Changes to a minibinder against the 4-hydroxyphenylacetate 3-monooxygenase reductase component

Target, the 4-hydroxyphenylacetate 3-monooxygenase reductase component: MTSENTDRPSPPVPSEVGEGLKAAFRAHPAGVAIITAMTPDGPVGLTASSVASVAVDPAAIVFSVTRATGSAGAILSAGSFVVHLIDDEHSALAQSFAVSGAERFTPEQGWGALPTGEPYLREARAAMRGHTMTTVAVGSSTVVVAEIDEVLLGRPGRPLVYLDRRFHTLAQDPD

Starting binder: DEMDEEDRALHREITRHGMPAFLRMLEQPAEDDGDWRARFAARLRALLAREGGIDLEEAWAFYREYFRERRRQRRRR

In silico complex, binder last:
Amino acid sequence: MTSENTDRPSPPVPSEVGEGLKAAFRAHPAGVAIITAMTPDGPVGLTASSVASVAVDPAAIVFSVTRATGSAGAILSAGSFVVHLIDDEHSALAQSFAVSGAERFTPEQGWGALPTGEPYLREARAAMRGHTMTTVAVGSSTVVVAEIDEVLLGRPGRPLVYLDRRFHTLAQDPD
Amino acid sequence: DEMDEEDRALHREITRHGMPAFLRMLEQPAEDDGDWRARFAARLRALLAREGGIDLEEAWAFYREYFRERRRQRRRR
């Protein structure tokens, strides 16, 4: 397992609280989503583990992105995006959208498009098309509150879980 | 082959409101621009009618080619 810090110099402003927060969340399980958009320069996407439901009237969710550049910046600027709640069969796909430089949006990955143009993973447990209601900057991160315009429910499946810096599946007996 | 800000703003509106609304816009009569808008409308209608859903590469190619042609038509005026 490679270190996340890649031998960088001593952090200029490390906080014990921040390091404690990372340690606390390392073993905290999170759901995994892939967020996509179509931009003038082509499709973009990223893997997120911060998606949560906020309200049902209006239908709203929240997620955060780190550094509003690259795919994250493009999603923040897009007219709409799709949040895919994915299942345990999608761990390799989730990794592709979490690692810089990995190949994305290949035909073998199973991408289609919604009529609005956004990349759409039909095999996802659910896909939610939405748009930004508001954002909140927190350091280099941005919290996005999104209103959901459309929900496409897919086939039931076991959720993909992220913890200990790895993807996991839930053990389950057949119903 | 660069999109200007007007094209980018239109792209955002299309993705925000949907291809059916964009198709209606393309199908409206326009100034004497020939039949180029009608060709893209026919293509978009075919994309929206596909059984099995819209192919991602075709969707992106449609947007890329539409905006390229739109820019070309503006230069011809």

All structures and binding effects described here were computed, and none was measured in an experiment.

Round 1. With p.His11Thr, in the binder's first helix, predicted affinity fell. His11 had rested against Thr39 and Pro40 in a target loop, whereas the threonine variant could not be placed reliably. A short, branched side chain may cover this loop less well than a flat ring, but the uncertain model left that open. The starting design remained the parent.

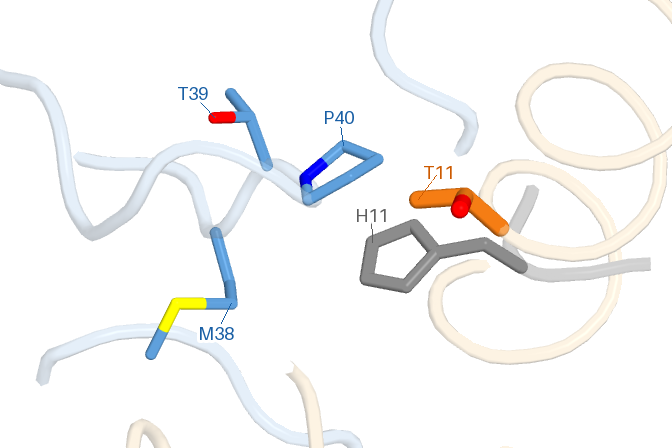
The p.His11Thr change beside target Met38, Thr39 and Pro40, with the old side chain in gray, the new one in orange and target residues in blue. Each close-up shows one of several predicted models, with close polar atoms joined by dashes; the discussion ignores those that don't recur across predictions.

Round 2. The change p.His11Gln lowered predicted affinity and was dropped. Glutamine left target Thr39 and Pro40 to hydrogen-bond with the backbone of target Gly79. Other contacts shifted too, and binder Met19 lost its backbone bond to target Pro115. The new arrangement apparently did not compensate for losing a ring against the loop.

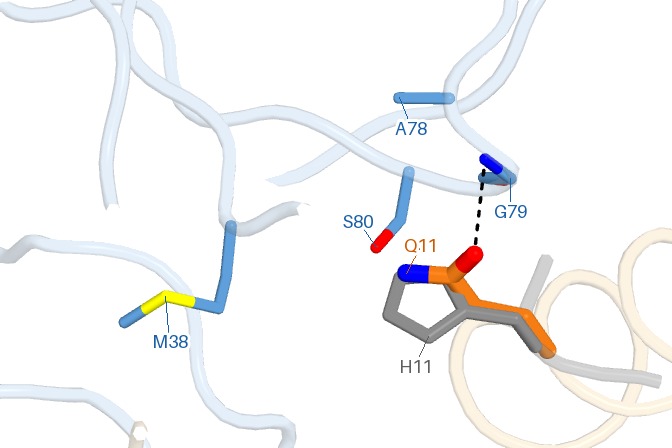
The p.His11Gln change near target Met38, Ala78, Gly79 and Ser80, with the old binder superimposed on the new pose.

Round 3. After p.Asp55Gly, in a binder loop, predicted affinity stayed about level, and the parent was retained. Both residues only grazed target Ala113, suggesting that the acidic side chain contributed little. The backbone bond between binder Met19 and target Pro115 disappeared here as well, at no evident cost.

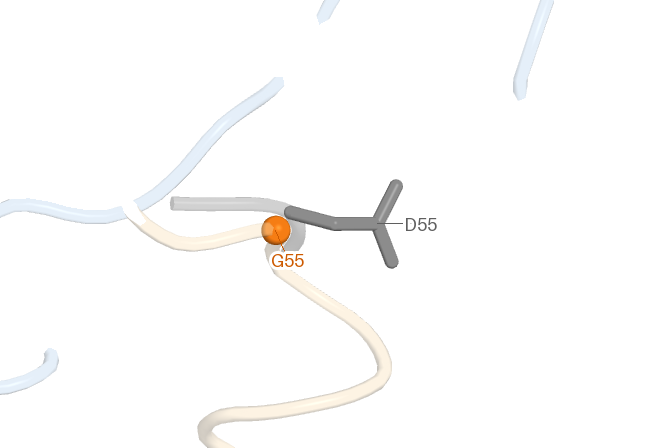
The p.Asp55Gly change, with no target residue near enough to be shown.

Round 4. In the first helix, p.Thr15Met raised predicted affinity. Methionine preserved threonine's backbone hydrogen bond with target Ser80 and also reached target Gly79, Thr116, Gly117 and Glu118. A long, flexible, nonpolar side chain can lie across the backbone exposed around glycines, which probably explained the gain. Although binder Met19 lost its bond to target Pro115 and binder Leu56 drew away from target Trp111, this design became the parent.

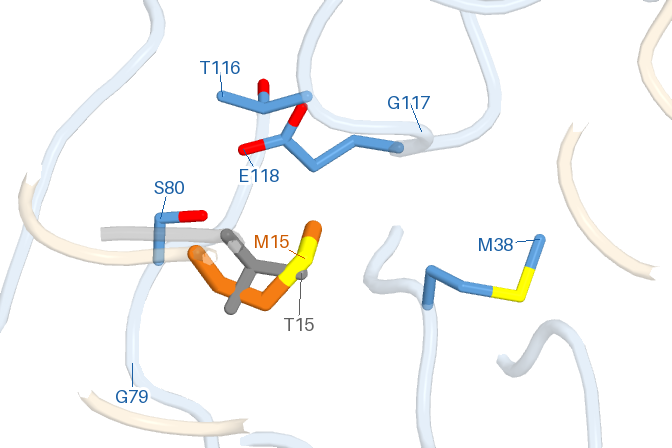
The p.Thr15Met change among target Met38, Gly79, Ser80, Thr116, Gly117 and Glu118.

Round 5. When p.Leu56Ala was made in the fourth helix, predicted affinity fell steeply. Leucine had nestled against target Phe105, Gly112 and Pro119, but alanine reached only Gly112. Binder Ile54 also lost its packing against target Ala113. Uncovering the nonpolar phenylalanine and proline rings was the likely cost, and Leu56 stayed.

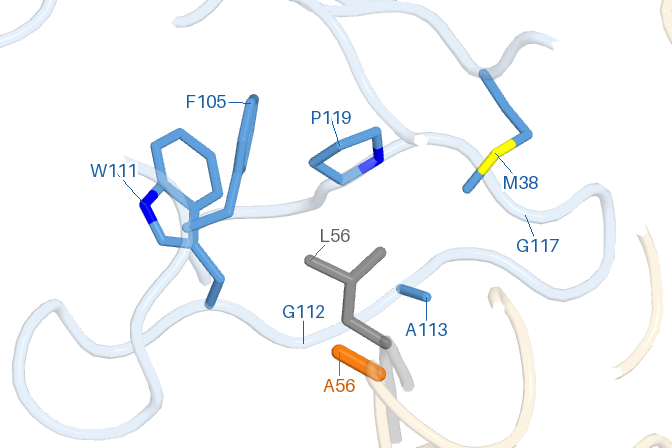
The p.Leu56Ala change, with target residues including Phe105, Gly112, Ala113 and Pro119.

Round 6. At the same position, p.Leu56Met reduced predicted affinity and was set aside. Methionine retained leucine's partners and added target Pro43 and Trp111, so the contacts alone did not explain the loss. Branched leucine may fit this patch better, or cost less to immobilize than flexible methionine.

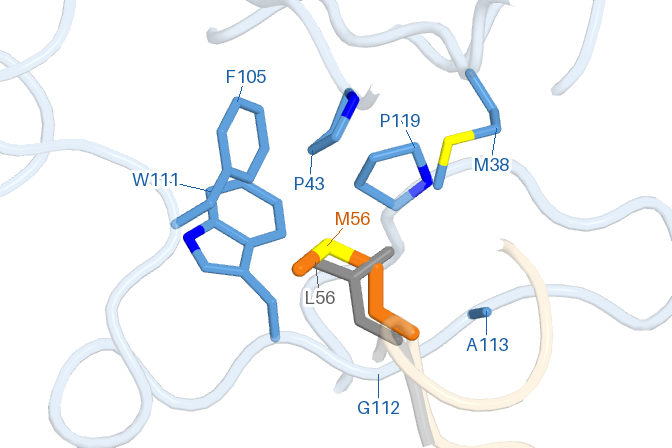
The p.Leu56Met change, with target residues including Pro43, Phe105, Trp111, Gly112 and Pro119.

Round 7. A helical turn further on, p.Trp60Ile brought a large fall in predicted affinity. Tryptophan had spanned target Met38, Asp41, Gly42 and Pro43, while isoleucine met only Met38 and Pro43. Both side chains are hydrophobic, so the breadth of the indole ring, able to cover the target loop, seemed to be what mattered. The parent kept Trp60.

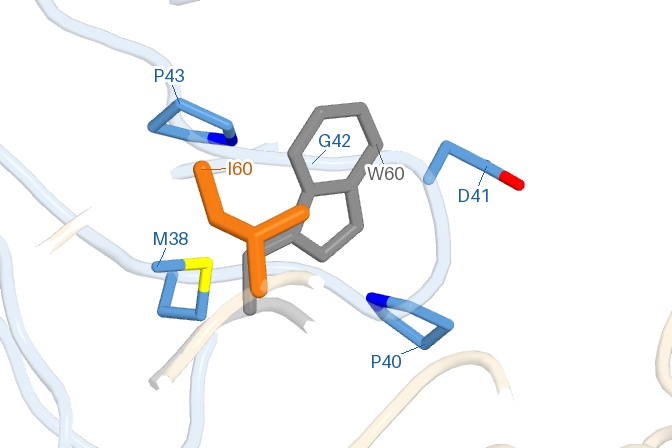
The p.Trp60Ile change beside target Met38, Pro40, Asp41, Gly42 and Pro43.

Round 8. With p.His11Phe, predicted affinity rose, and the change was carried forward. Phenylalanine held histidine's contacts with target Thr39 and Pro40 and extended to Met38. Binder Trp60 also gained target Pro40, and binder Leu56 regained target Trp111. Together with the threonine and glutamine results, this suggested that the site suited an aromatic ring, especially a nonpolar one next to methionine and proline.

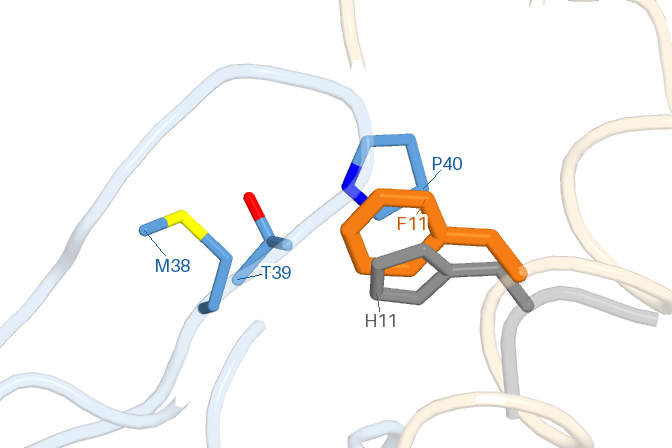
The p.His11Phe change next to target Met38, Thr39 and Pro40.

Round 9. The pair p.Ile54Pro and p.Ala59Val lowered predicted affinity, and neither was adopted. In the binder loop, proline maintained isoleucine's backbone bond and packing with target Ala113 but lost Pro115. In the fourth helix, valine pressed against target Ala113 and Gly117, where alanine had merely brushed Ala113. Binder Leu56 and Tyr63 lost contact with target Trp111 and Met38, respectively. A stiffer loop or crowding by valine could have been responsible, but the two effects could not be separated.

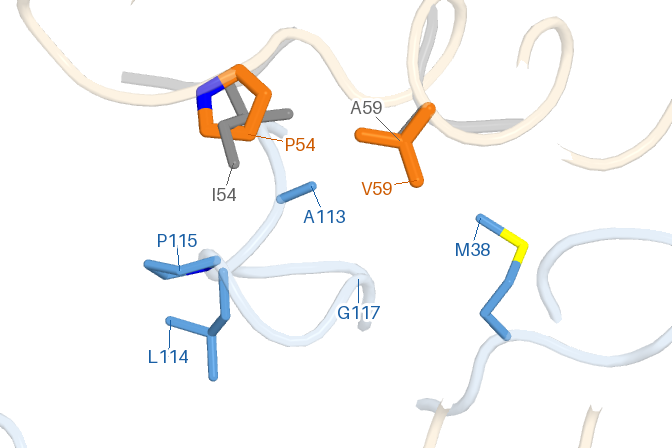
The p.Ile54Pro and p.Ala59Val changes near target Met38, Ala113, Leu114, Pro115 and Gly117.

Round 10. Combining p.Met19Leu and p.Tyr63Leu raised predicted affinity and gave a new parent. Met19, in the binder's second helix, had touched target Pro115 and Gly117, with a backbone bond to Pro115. Leu19 lay against target Thr116 and Gly117 and bonded to the Thr116 backbone instead. In the fourth helix, Leu63 scarcely reached target Met38, on which tyrosine had rested. Binder Met15 and Arg16 gained backbone hydrogen bonds with target Arg129, although the two arginines' positive charges came close. The rearranged bonding may have helped, but neither change could be credited alone.

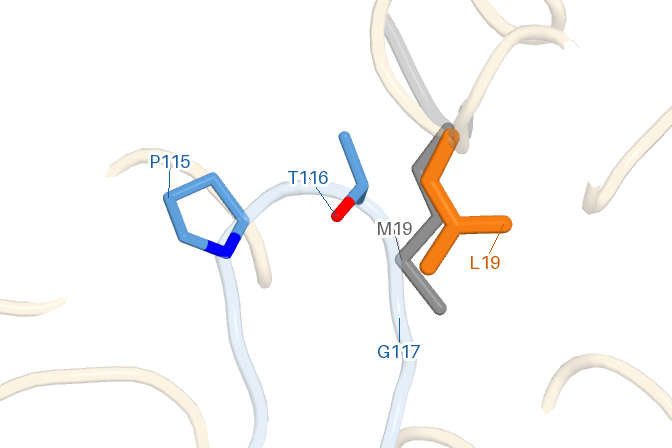
The p.Met19Leu change alongside target Pro115, Thr116 and Gly117.

Round 11. Together, p.Met15Phe and p.Ile54Pro left predicted affinity about the same, so the parent stood. Like methionine, phenylalanine contacted target Met38, Gly117 and Glu118 and made backbone bonds with Ser80 and Arg129. Proline this time retained isoleucine's contacts with target Ala113 and Pro115 and added Leu114. Both changes may have been tolerated because the contacts survived, though a gain from one could have hidden a loss from the other.

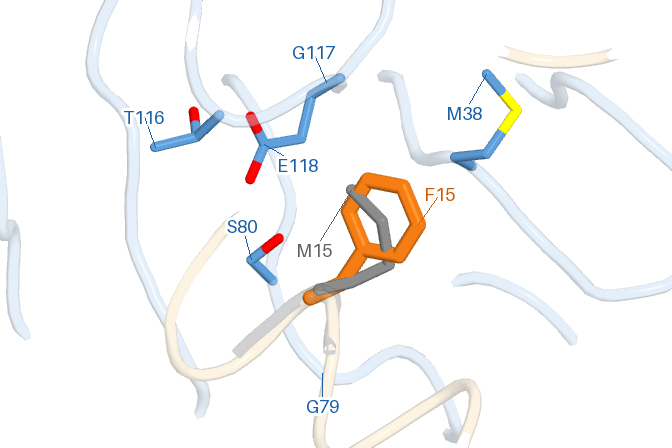
The p.Met15Phe change among target Met38, Gly79, Ser80, Thr116, Gly117 and Glu118.

Round 12. In the first helix, p.His17Gln made no appreciable difference to predicted affinity and was not kept. Histidine and glutamine each had only glancing contact with target Arg129, consistent with a position at the margin of the interface.

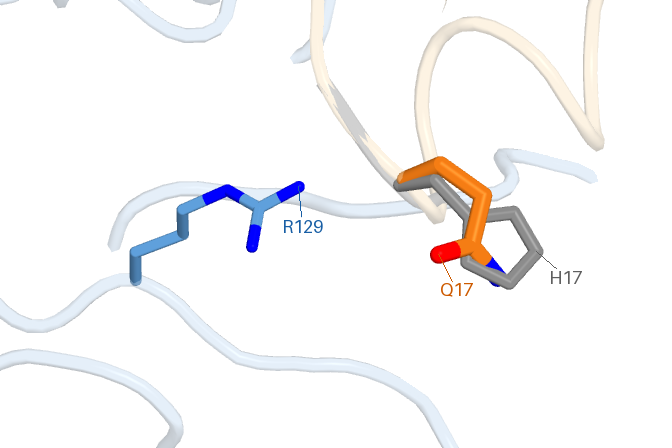
The p.His17Gln change near target Arg129.

Round 13. Following p.Met15Val, predicted affinity fell sharply. Valine kept target Glu118 and the backbone bond with Arg129, but lost Met38, Gly117 and the bond with Ser80. The backbone bond from binder Leu19 moved from target Thr116 to Pro115, and binder Leu56 lost target Pro43. Like the original threonine, valine is short and branches near the backbone, so it probably lacked the necessary reach. Met15 was retained.

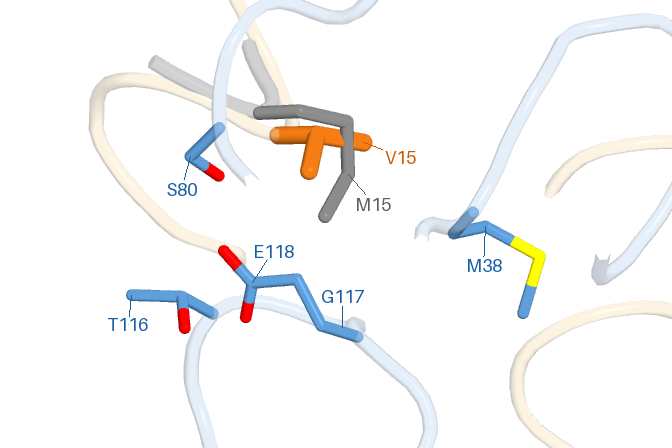
The p.Met15Val change beside target Met38, Ser80, Thr116, Gly117 and Glu118.

Round 14. With p.His17Arg, predicted affinity held roughly steady, and the parent was unchanged. Arginine, like histidine, only skimmed target Arg129. A salt bridge between binder Arg8 and target Asp41 disappeared without a clear penalty, suggesting that this charge pair added little.

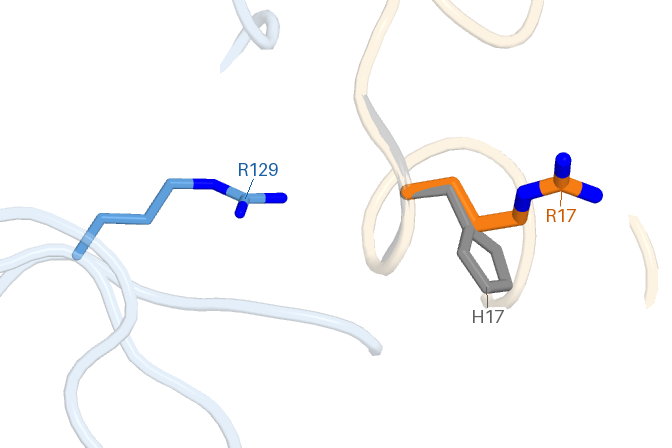
The p.His17Arg change near target Arg129.

Round 15. The first-helix pair p.Arg12Val and p.Met15Val lowered predicted affinity and was not carried forward. Binder position 12 stayed in marginal contact with target Ser77 and Gly79, with valine also brushing Ala78. Val15 held target Met38 and Glu118 but again lost Gly117 and the Ser80 bond, and the Leu19 backbone bond again shifted to target Pro115. The fall was smaller than with p.Met15Val alone, so p.Arg12Val may have softened it, although its own faint contacts did not show how.

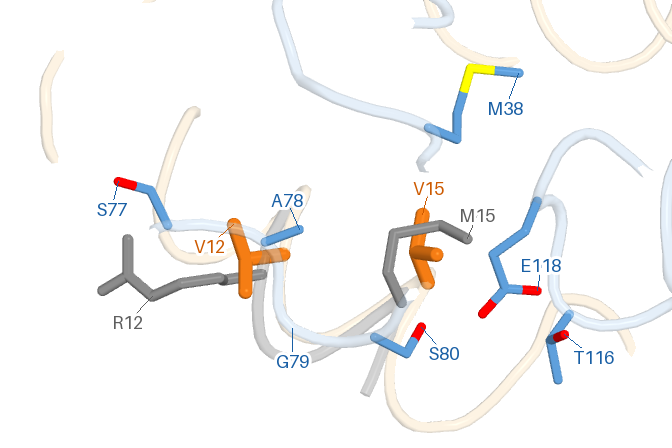
The p.Arg12Val and p.Met15Val changes with target Met38, Ser77, Ala78, Gly79, Ser80, Thr116 and Glu118.

The best design was the parent from round 10, carrying p.His11Phe, p.Thr15Met, p.Met19Leu and p.Tyr63Leu. Its predicted affinity was far above that of the starting binder, and its interface was modelled with confidence.

Final binder: DEMDEEDRALFREIMRHGLPAFLRMLEQPAEDDGDWRARFAARLRALLAREGGIDLEEAWAFLREYFRERRRQRRRR

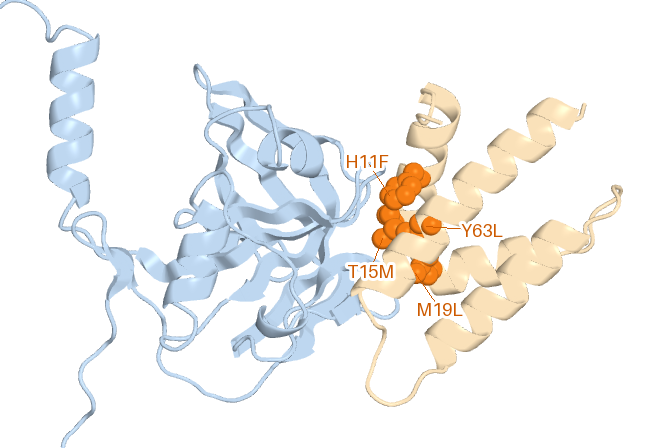
The whole final complex, with the target in pale blue, the binder in pale orange and side chains that differ from the start as orange spheres.

Against this target, the predictions favored nonpolar side chains of particular shapes at four binder positions. Position 11 did best with an aromatic ring against target Met38, Thr39 and Pro40, and position 15 with a side chain long enough to span target Met38, Gly117 and Glu118. Leucine was preferred at 56, against target Phe105 and Pro119, and a broad tryptophan at 60, over the target loop from Pro40 to Pro43. Backbone hydrogen bonds, including those at binder positions 15, 19 and 54, accompanied this packing, while the leucines at 19 and 63 were supported only as a pair.

The changes tried at marginal binder positions 17 and 55 offered little. The predictions disfavored polar residues without a ring at 11, short branched residues at 15, methionine at 56, and Pro54 combined with Val59. The largest predicted losses came from shrinking the binder's side chains at 15, 56 and 60.